Client: The target is a DUF6673 domain-containing protein from Oscillospiraceae: MSLYKFGNFEIEFDPTDVAFVEKYEFAVTKYQERITTVSKEGKASEVMMRICDIFYDVFDSLFGKGTSKKMFGKTNSVDLCAKALKQLANGMNDYSKTLELLPKGTVGSSAKGKK

The starting nanobody, numbered sequentially, is: QVQLVESGGGLVQAGGSLRLSCAASGRTFGLILVGWFRQAPGKEREIVGAIFSLSGSTYYADSVRGRVTISRDYAQNTVYLQMNSLKPEDTAVYYCAARSNFNSFLLNELEAYDYWGQGTQVTVSS

Predicted structure:
Amino acid sequence: MSLYKFGNFEIEFDPTDVAFVEKYEFAVTKYQERITTVSKEGKASEVMMRICDIFYDVFDSLFGKGTSKKMFGKTNSVDLCAKALKQLANGMNDYSKTLELLPKGTVGSSAKGKK
Amino acid sequence: QVQLVESGGGLVQAGGSLRLSCAASGRTFGLILVGWFRQAPGKEREIVGAIFSLSGSTYYADSVRGRVTISRDYAQNTVYLQMNSLKPEDTAVYYCAARSNFNSFLLNELEAYDYWGQGTQVTVSS
């Protein structure tokens, strides 16, 4: 188990839980798609809000609806969102440490990888 | 610790197809993400797409979306880049890269990739 903290928000998660890691991997791909295609039309404030919403969706998809509201309250700050995401990514490093405890080599059959 | 070797590059006419392979060897179990990148002469290296090891979730850059597919053969530790409807603008050296950690949420951050192949040339003639 790893503890994620941001301000007064805290949640425990297991960075080695298969279901969570799959959800995390999907969230990364969706984030990348959205952040590279976000509309830059309109006022700078409108663009910054669209970017914040992309971050909010990452946290809400991983930890449940309402998570981003608990984390950020009424503050819409791209810098705070980016810092929060970096902290989350650092928390996933426990996945790598756990894998180092396993025997050397590739994961066996391909059956799991076809999902 | 991990070696990546690309293959399958070559000369192809516009509208054609190629499949690139990235064969991984060594301590490959810990790899969580494989990315395909390309670099045209005089340009910066850019992401083409990526695939996560566990879920198989994929990302494709806008410039290639709809024309490429990334897939993986877990038994052979090989990742493929299938490219269709090739254009002269796709001419570049194509690299595979891999990383063993989640220390960046960005798929296109080159510095986050620990291992790089030597590259394979793709040339698309008009």
């Amino acid at each position: 188990m790893s503890l994620y903290k941001f301000g007064n928000f805290e949640i425990e998660f297991d960075p080695t839980d298969v279901a969570f890691v799959e959800k995390y991997e999907f969230a990364v791909t969706k984030y990348q798609e959205r952040i590279t295609t976000v509309s830059k039309e309109g006022k700078a404030s409108e663009v910054m809000m669209r970017i914040c919403d992309i971050f909010y969706d990452v946290f809400d998809s991983l930890f449940g609806k309402g998570t981003s509201k608990k984390m950020f309250g009424k503050t819409n700050s791209v810098d705070l969102c980016a810092k929060a995401l970096k902290q989350l990514a650092n928390g996933m490093n426990d996945y790598s440490k756990t894998l180092e405890l396993l025997p050397k080599g590739t994961v066996g059959s391909s059956a799991k990888g076809k999902k | 610790q991990v070696q990546l070797v690309e293959s399958g590059g070559g000369l192809v006419q516009a509208g054609g197809s190629l499949r690139l392979s990235c064969a991984a060897s060594g301590r490959t179990f810990g790899l969580i993400l494989v990315g395909w990148f390309r670099q045209a002469p005089g340009k910066e290296r850019e992401i083409v797409g990526a695939i996560f090891s566990l879920s198989g979730s994929t990302y494709y850059a806008d410039s290639v979306r709809g024309r490429v597919t990334i897939s993986r053969d877990y038994a052979q530790n090989t990742v493929y880049l299938q490219m269709n409807s090739l254009k002269p603008e796709d001419t570049a050296v194509y690299y595979c890269a891999a990383r063993s950690n989640f220390n960046s949420f960005l798929l296109n951050e080159l510095e986050a990739y620990d291992y790089w192949g030597q590259g394979t040339q793709v040339t698309v003639s008009s």

Consultant: All structures and binding outcomes here are predictions, with no experiment behind them.

Client: What about F102L, F105K and L107N in the binder's CDR3? F102 touches target Y24, M92 and Y95, F105 sits among Y24, A27, V28, Y31, V58 and L85, and L107 meets V28 and Q32.

Consultant: This is predicted to be severely damaging. No reliable pose emerges. Putting a charge in a hydrophobic pocket is probably costly, though any of the swaps could contribute.

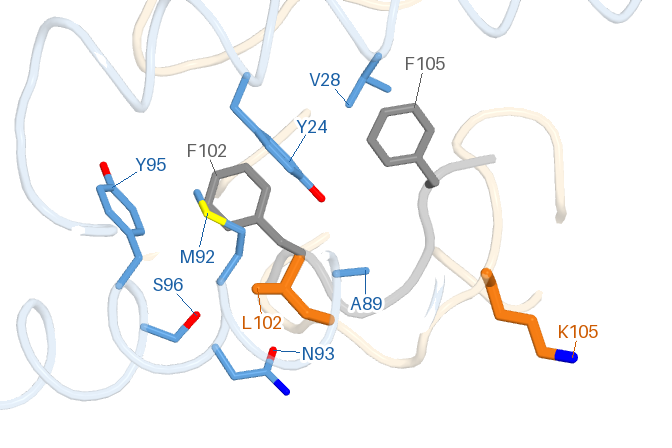
F102L and F105K, overlaid on the earlier pose near target Y24, V28 and Y95, with old side chains gray, new ones orange and target residues blue. Only one of the repeated predictions is pictured each time, with dashes for its possible hydrogen bonds; the text goes by what most predictions agree on, which may be fewer bonds.

Client: And S100D with L107S? Binder S100 makes a backbone hydrogen bond to target S96, and L107 lies against V28 and Q32.

Consultant: The calculation disfavors it. The pose shifts, and binder D100 bonds to target Y95 instead. S107 hydrogen-bonds to target Q32 but leaves V28, so a polar bond may not repay the lost packing.

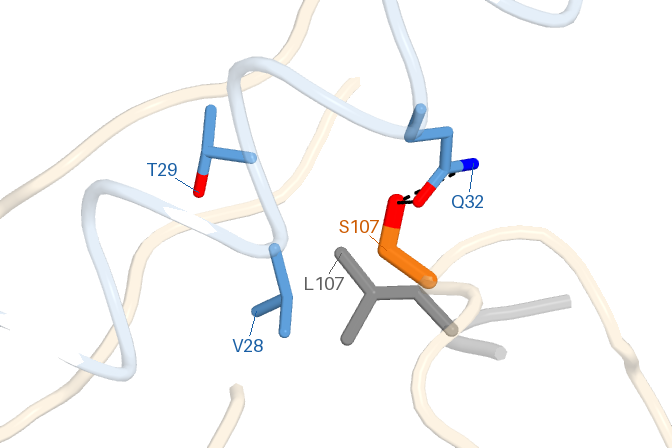
L107S beside target V28, T29 and Q32.

Client: What of G30Y, S55R and S57R? Binder G30 grazes target L99, S55 touches E22 and hydrogen-bonds to E25, and S57 brushes E25, F26 and T29.

Consultant: They are predicted to be tolerated, with no gain. Y30 reaches target E100, R57 rests on F26 and T29, and R55 forms a salt bridge with E22. The lost bonds to E25 may offset these additions.

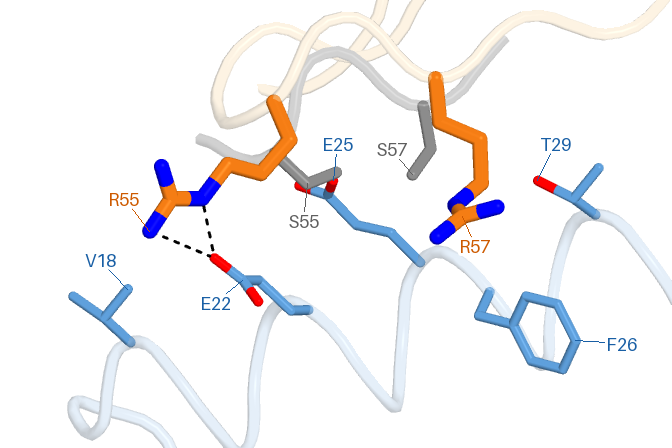
S55R and S57R near target E22, E25, F26 and T29.

Client: How about T28R and F102Y? Binder T28 has no lasting contact, while F102 lies against target Y24, M92 and Y95.

Consultant: The pair is expected to enhance affinity and becomes the running best. Y102 keeps those contacts, adds target V21 and hydrogen-bonds to E25. R28 finds no steady partner, so the likelier cause is tyrosine, which keeps the ring and offers the acid a hydroxyl.

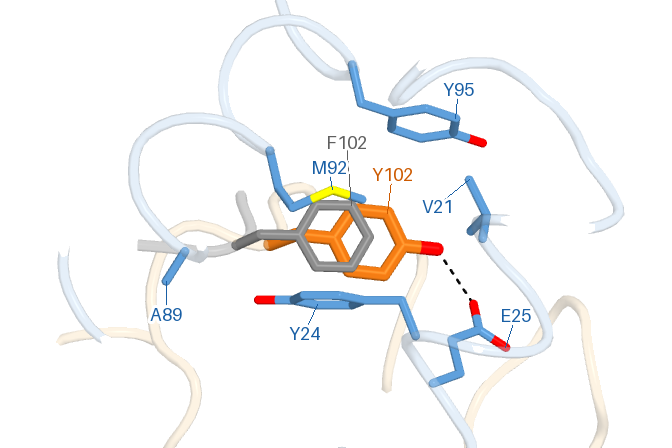
F102Y among target V21, Y24, E25, M92 and Y95.

Client: What happens with L54T, F105G and L107I? Binder L54 covers target V18, V21 and E22, F105 fills its pocket, and L107 touches V28, T29 and Q32.

Consultant: Predicted binding is far worse, and the complex cannot be placed with confidence. Glycine would leave the pocket empty, which I suspect matters most.

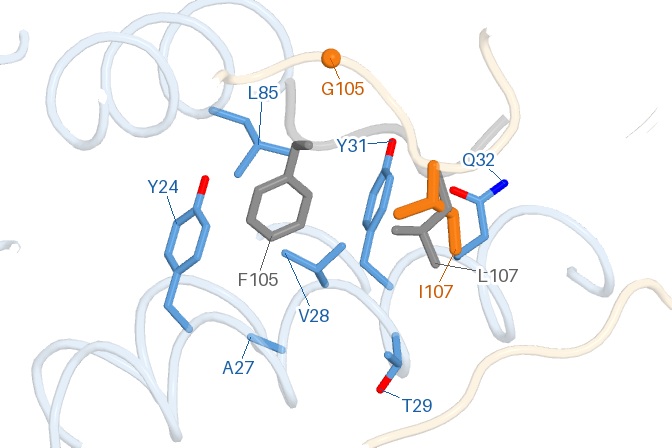
F105G and L107I, overlaid on the earlier pose near target Y24, V28, Y31 and Q32.

Client: And F52H with S100Y? Binder F52 rests on target E25, V28 and T29, and S100 has its backbone bond to S96.

Consultant: These are strongly disfavored by the calculation. Without a dependable pose, I can only suggest that histidine is too polar for that patch, or tyrosine too bulky at binder position 100.

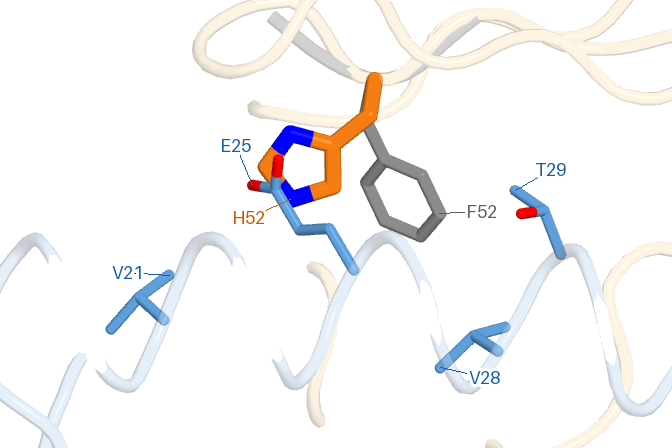
F52H, overlaid on the earlier pose near target E25, V28 and T29.

Client: What about Y59F and N103S? Binder Y59 lies along target T29, Q32 and E33, and N103 only skims A89, N90 and N93.

Consultant: Expected affinity is essentially unchanged, so the running best stays. Both keep the same contacts, suggesting that the hydroxyl of binder Y59 is dispensable.

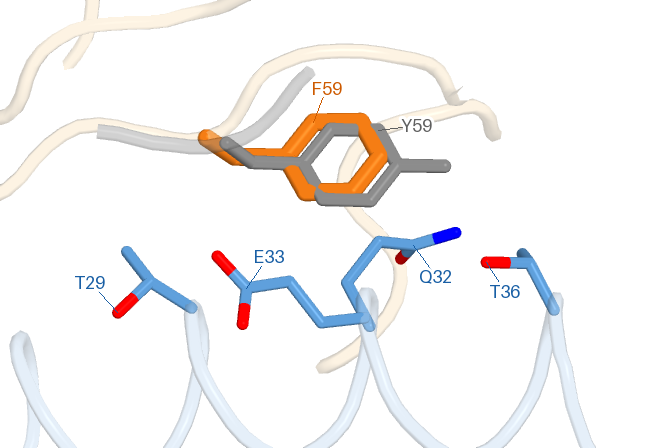
Y59F beside target T29, Q32 and E33.

Client: Take L54I, Y59L and Y102K. Binder L54 touches target V18, V21 and E22, Y59 spans T29, Q32 and E33, and Y102 nestles among V21, Y24, E25, M92 and Y95.

Consultant: Affinity is expected to fall sharply. I54 contacts target V21 and Y95, L59 loses T29, and K102 merely grazes N93. Losing the ring's packing at binder position 102 is the most plausible cause.

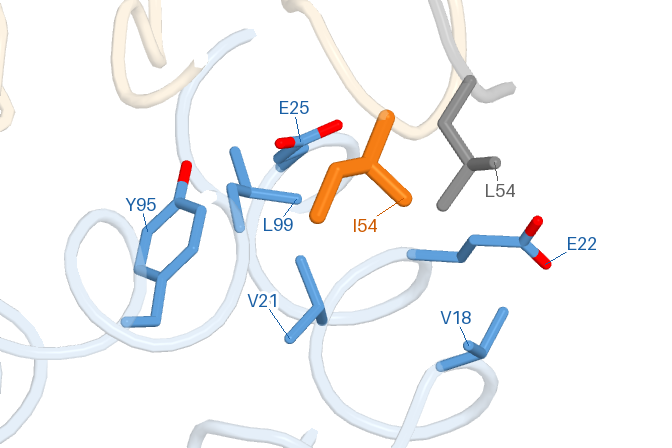
L54I near target V18, V21, E22 and Y95.

Client: How do F29W, L54M and Y59M fare? Binder F29 touches target L99 and L102, L54 covers V18, V21 and E22, and Y59 meets T29, Q32 and E33.

Consultant: The calculation treats them as neutral. W29 adds target V107, M54 trades E22 for Y95, and M59 keeps tyrosine's partners. These sites seem to accept other sizeable nonpolar side chains.

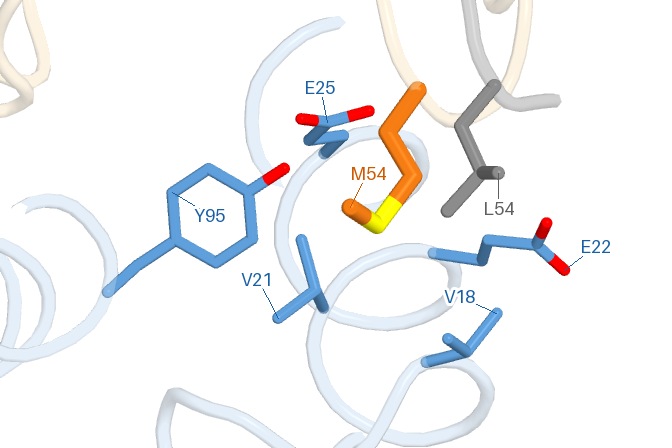
L54M near target V18, V21 and Y95.

Client: And S57N with L107F? Binder S57 brushes target E25, F26 and T29, while L107 sits on V28, T29 and Q32.

Consultant: This design is predicted to bind about as well as the running best. N57 settles on target F26 and T29, and F107 preserves leucine's contacts, so the ring apparently fits without adding much.

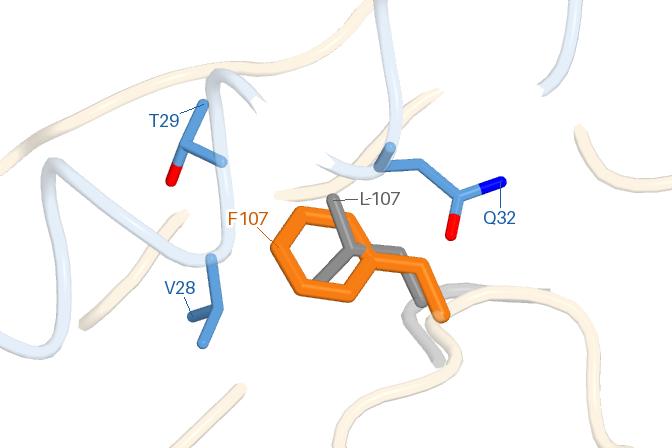
L107F against target V28, T29 and Q32.

Client: What about G30R and L106W? Binder G30 hardly reaches target L99, and L106 only lightly touches Y31 and Q32.

Consultant: They are predicted to be advantageous, giving a new running best. W106 packs against target Q32, I35, F55 and L85, while R30 has no stable contact. The large ring probably covers hydrophobic surface that leucine left unused. Binder Y102 and N103 also gain hydrogen bonds to target N93, although Y102 loses some packing.

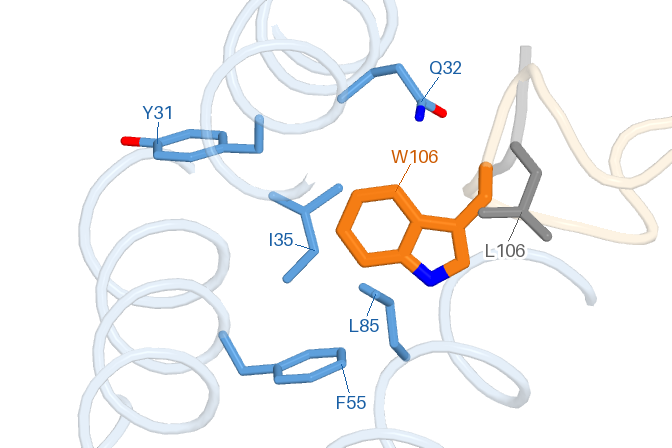
L106W among target Q32, I35, F55 and L85.

Client: Consider F105L and W106F. Binder F105 contacts target Y24, V28, Y31, V58 and L85, and W106 meets Q32, I35, F55 and L85.

Consultant: The pair is expected to reduce affinity. L105 touches only target L85 and K86, and F106 only Y31. Both side chains shrink, and leucine seems unable to fill the pocket.

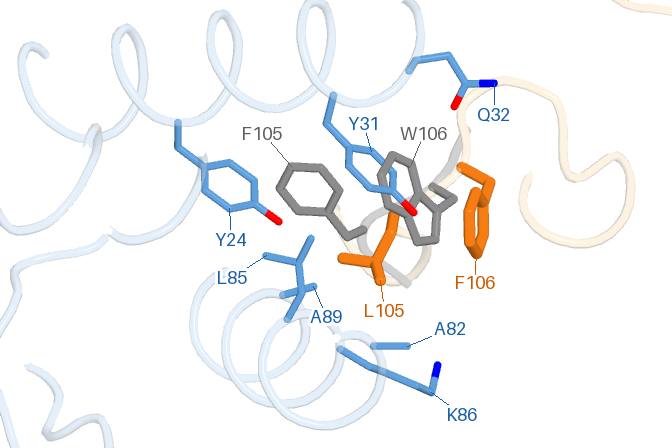
F105L and W106F near target Y24, Y31, L85 and K86.

Client: What of R30D, G56V and Y59N? Binder R30 and G56 lack steady contacts, and Y59 lies on target T29, Q32 and E33.

Consultant: This design is predicted to bind worse. The pose moves, and N59 hydrogen-bonds to the backbone of target T29 but gives up Q32 and E33. That lost coverage may matter, though D30 and V56 could act indirectly without touching the target.

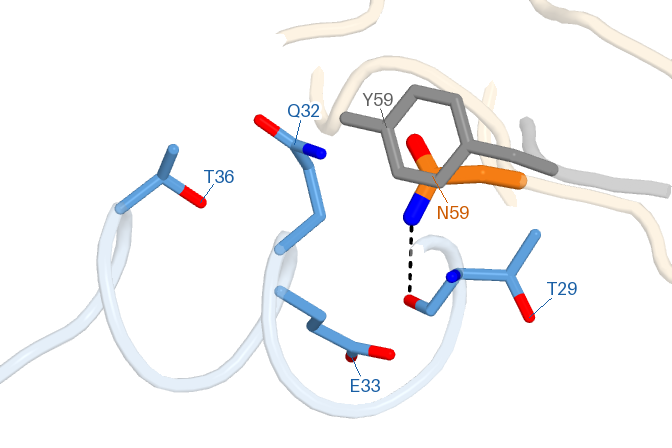
Y59N near target T29, Q32 and E33.

Client: And F52Y with N103D? Binder F52 sits on target E25, V28 and T29, and N103 hydrogen-bonds to N93.

Consultant: The calculation disfavors them. Both keep their partners, and binder F105 slips off target Y31, but the contacts don't clearly explain the decline.

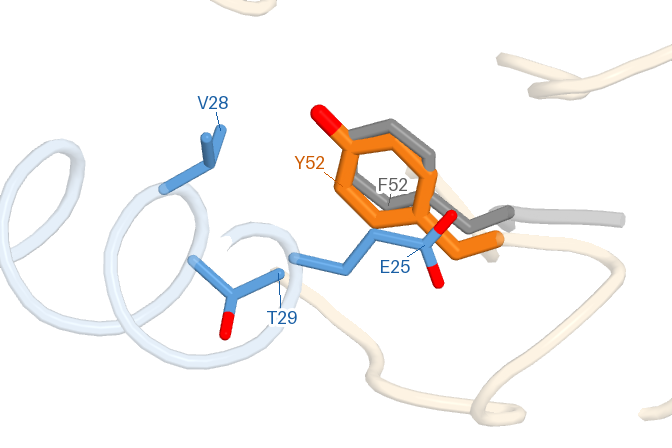
F52Y against target E25, V28 and T29.

Client: How about F29N and F52N? Binder F29 now has no lasting contact, while F52 covers target E25, V28 and T29.

Consultant: They are predicted to be very damaging, leaving no trustworthy pose. Asparagine probably cannot replace the ring on target V28, though losing binder F29 might also unsettle CDR1.

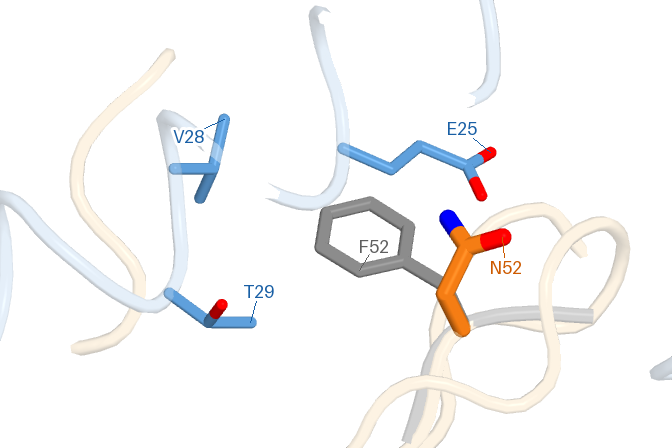
F52N, overlaid on the earlier pose near target E25, V28 and T29.

Client: What about V34M, L54I and W106F? Binder V34 has no steady contact, L54 touches target V21 and E22, and W106 meets Q32, I35, F55 and L85.

Consultant: The calculation favors this design, which becomes the running best. I54 packs against target V21 and Y95, and F106 against Y31, L85 and K86, while M34 makes no steady contact. Binder R28 now reaches target K104, and R30 hydrogen-bonds to the backbone of P103. No swap can be credited alone, but the earlier losses involving L54I and W106F probably came from their companion swaps.

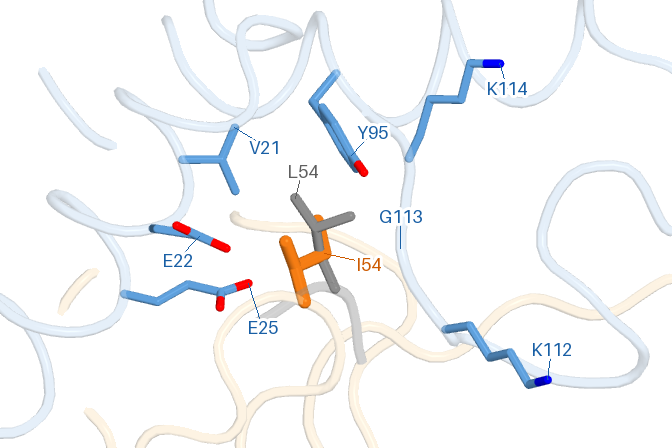
L54I near target V21, E22 and Y95.

Client: And L31M, Y59F and F106I? Binder L31 has no lasting contact, Y59 spans target T29, Q32 and E33, and F106 touches Y31, L85 and K86.

Consultant: These are expected to reduce affinity. M31 finds no partner, F59 keeps its contacts, and I106 retains only target Y31. Binder R28 and R30 also lose target K104 and P103. Since Y59F appeared harmless before, I suspect the missing ring at binder position 106.

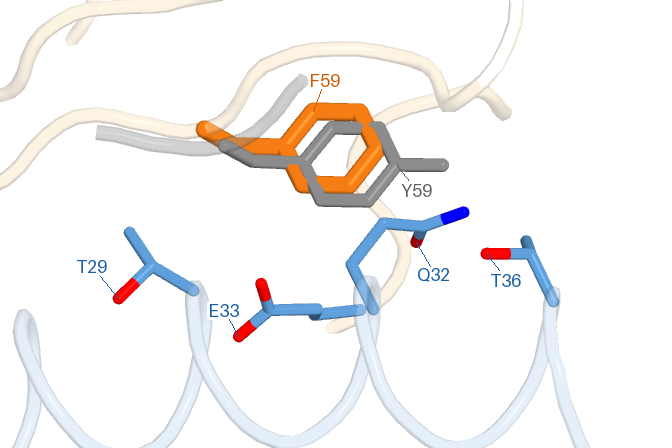
Y59F beside target T29, Q32 and E33.

Client: Which design is best overall?

Consultant: The one carrying T28R, G30R, V34M, L54I, F102Y and L106F, which is predicted to bind far better than the start: QVQLVESGGGLVQAGGSLRLSCAASGRRFRLILMGWFRQAPGKEREIVGAIFSISGSTYYADSVRGRVTISRDYAQNTVYLQMNSLKPEDTAVYYCAARSNYNSFFLNELEAYDYWGQGTQVTVSS

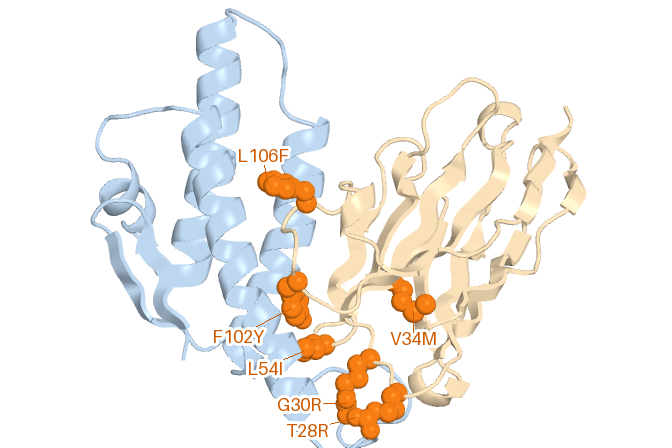
The final complex, with the target pale blue, the binder pale orange and side chains that differ from the start as orange spheres.

Client: So what does this target want from a binder?

Consultant: The predictions favor aromatic side chains against its helices. In CDR3, that means F105 in the pocket around target Y24, V28, Y31 and L85, Y102 against Y24, M92 and Y95 with a hydrogen bond to E25, and phenylalanine or tryptophan at 106, near L85. Binder position 107 accepts leucine or phenylalanine over target V28.

In CDR2, they favor F52 on target V28 and T29, a nonpolar chain at 54 against V21, and tyrosine, phenylalanine or methionine at 59, along T29, Q32 and E33. The CDR1 arginines, R28 and R30, reach the target loop around P103 and K104, but their separate value is uncertain.

The calculations argue against shrinking or charging the rings at binder positions 102 and 105, making 52 more polar, or trading the packing at 59 and 107 for small polar side chains. Every design combines swaps, so these preferences remain inferences.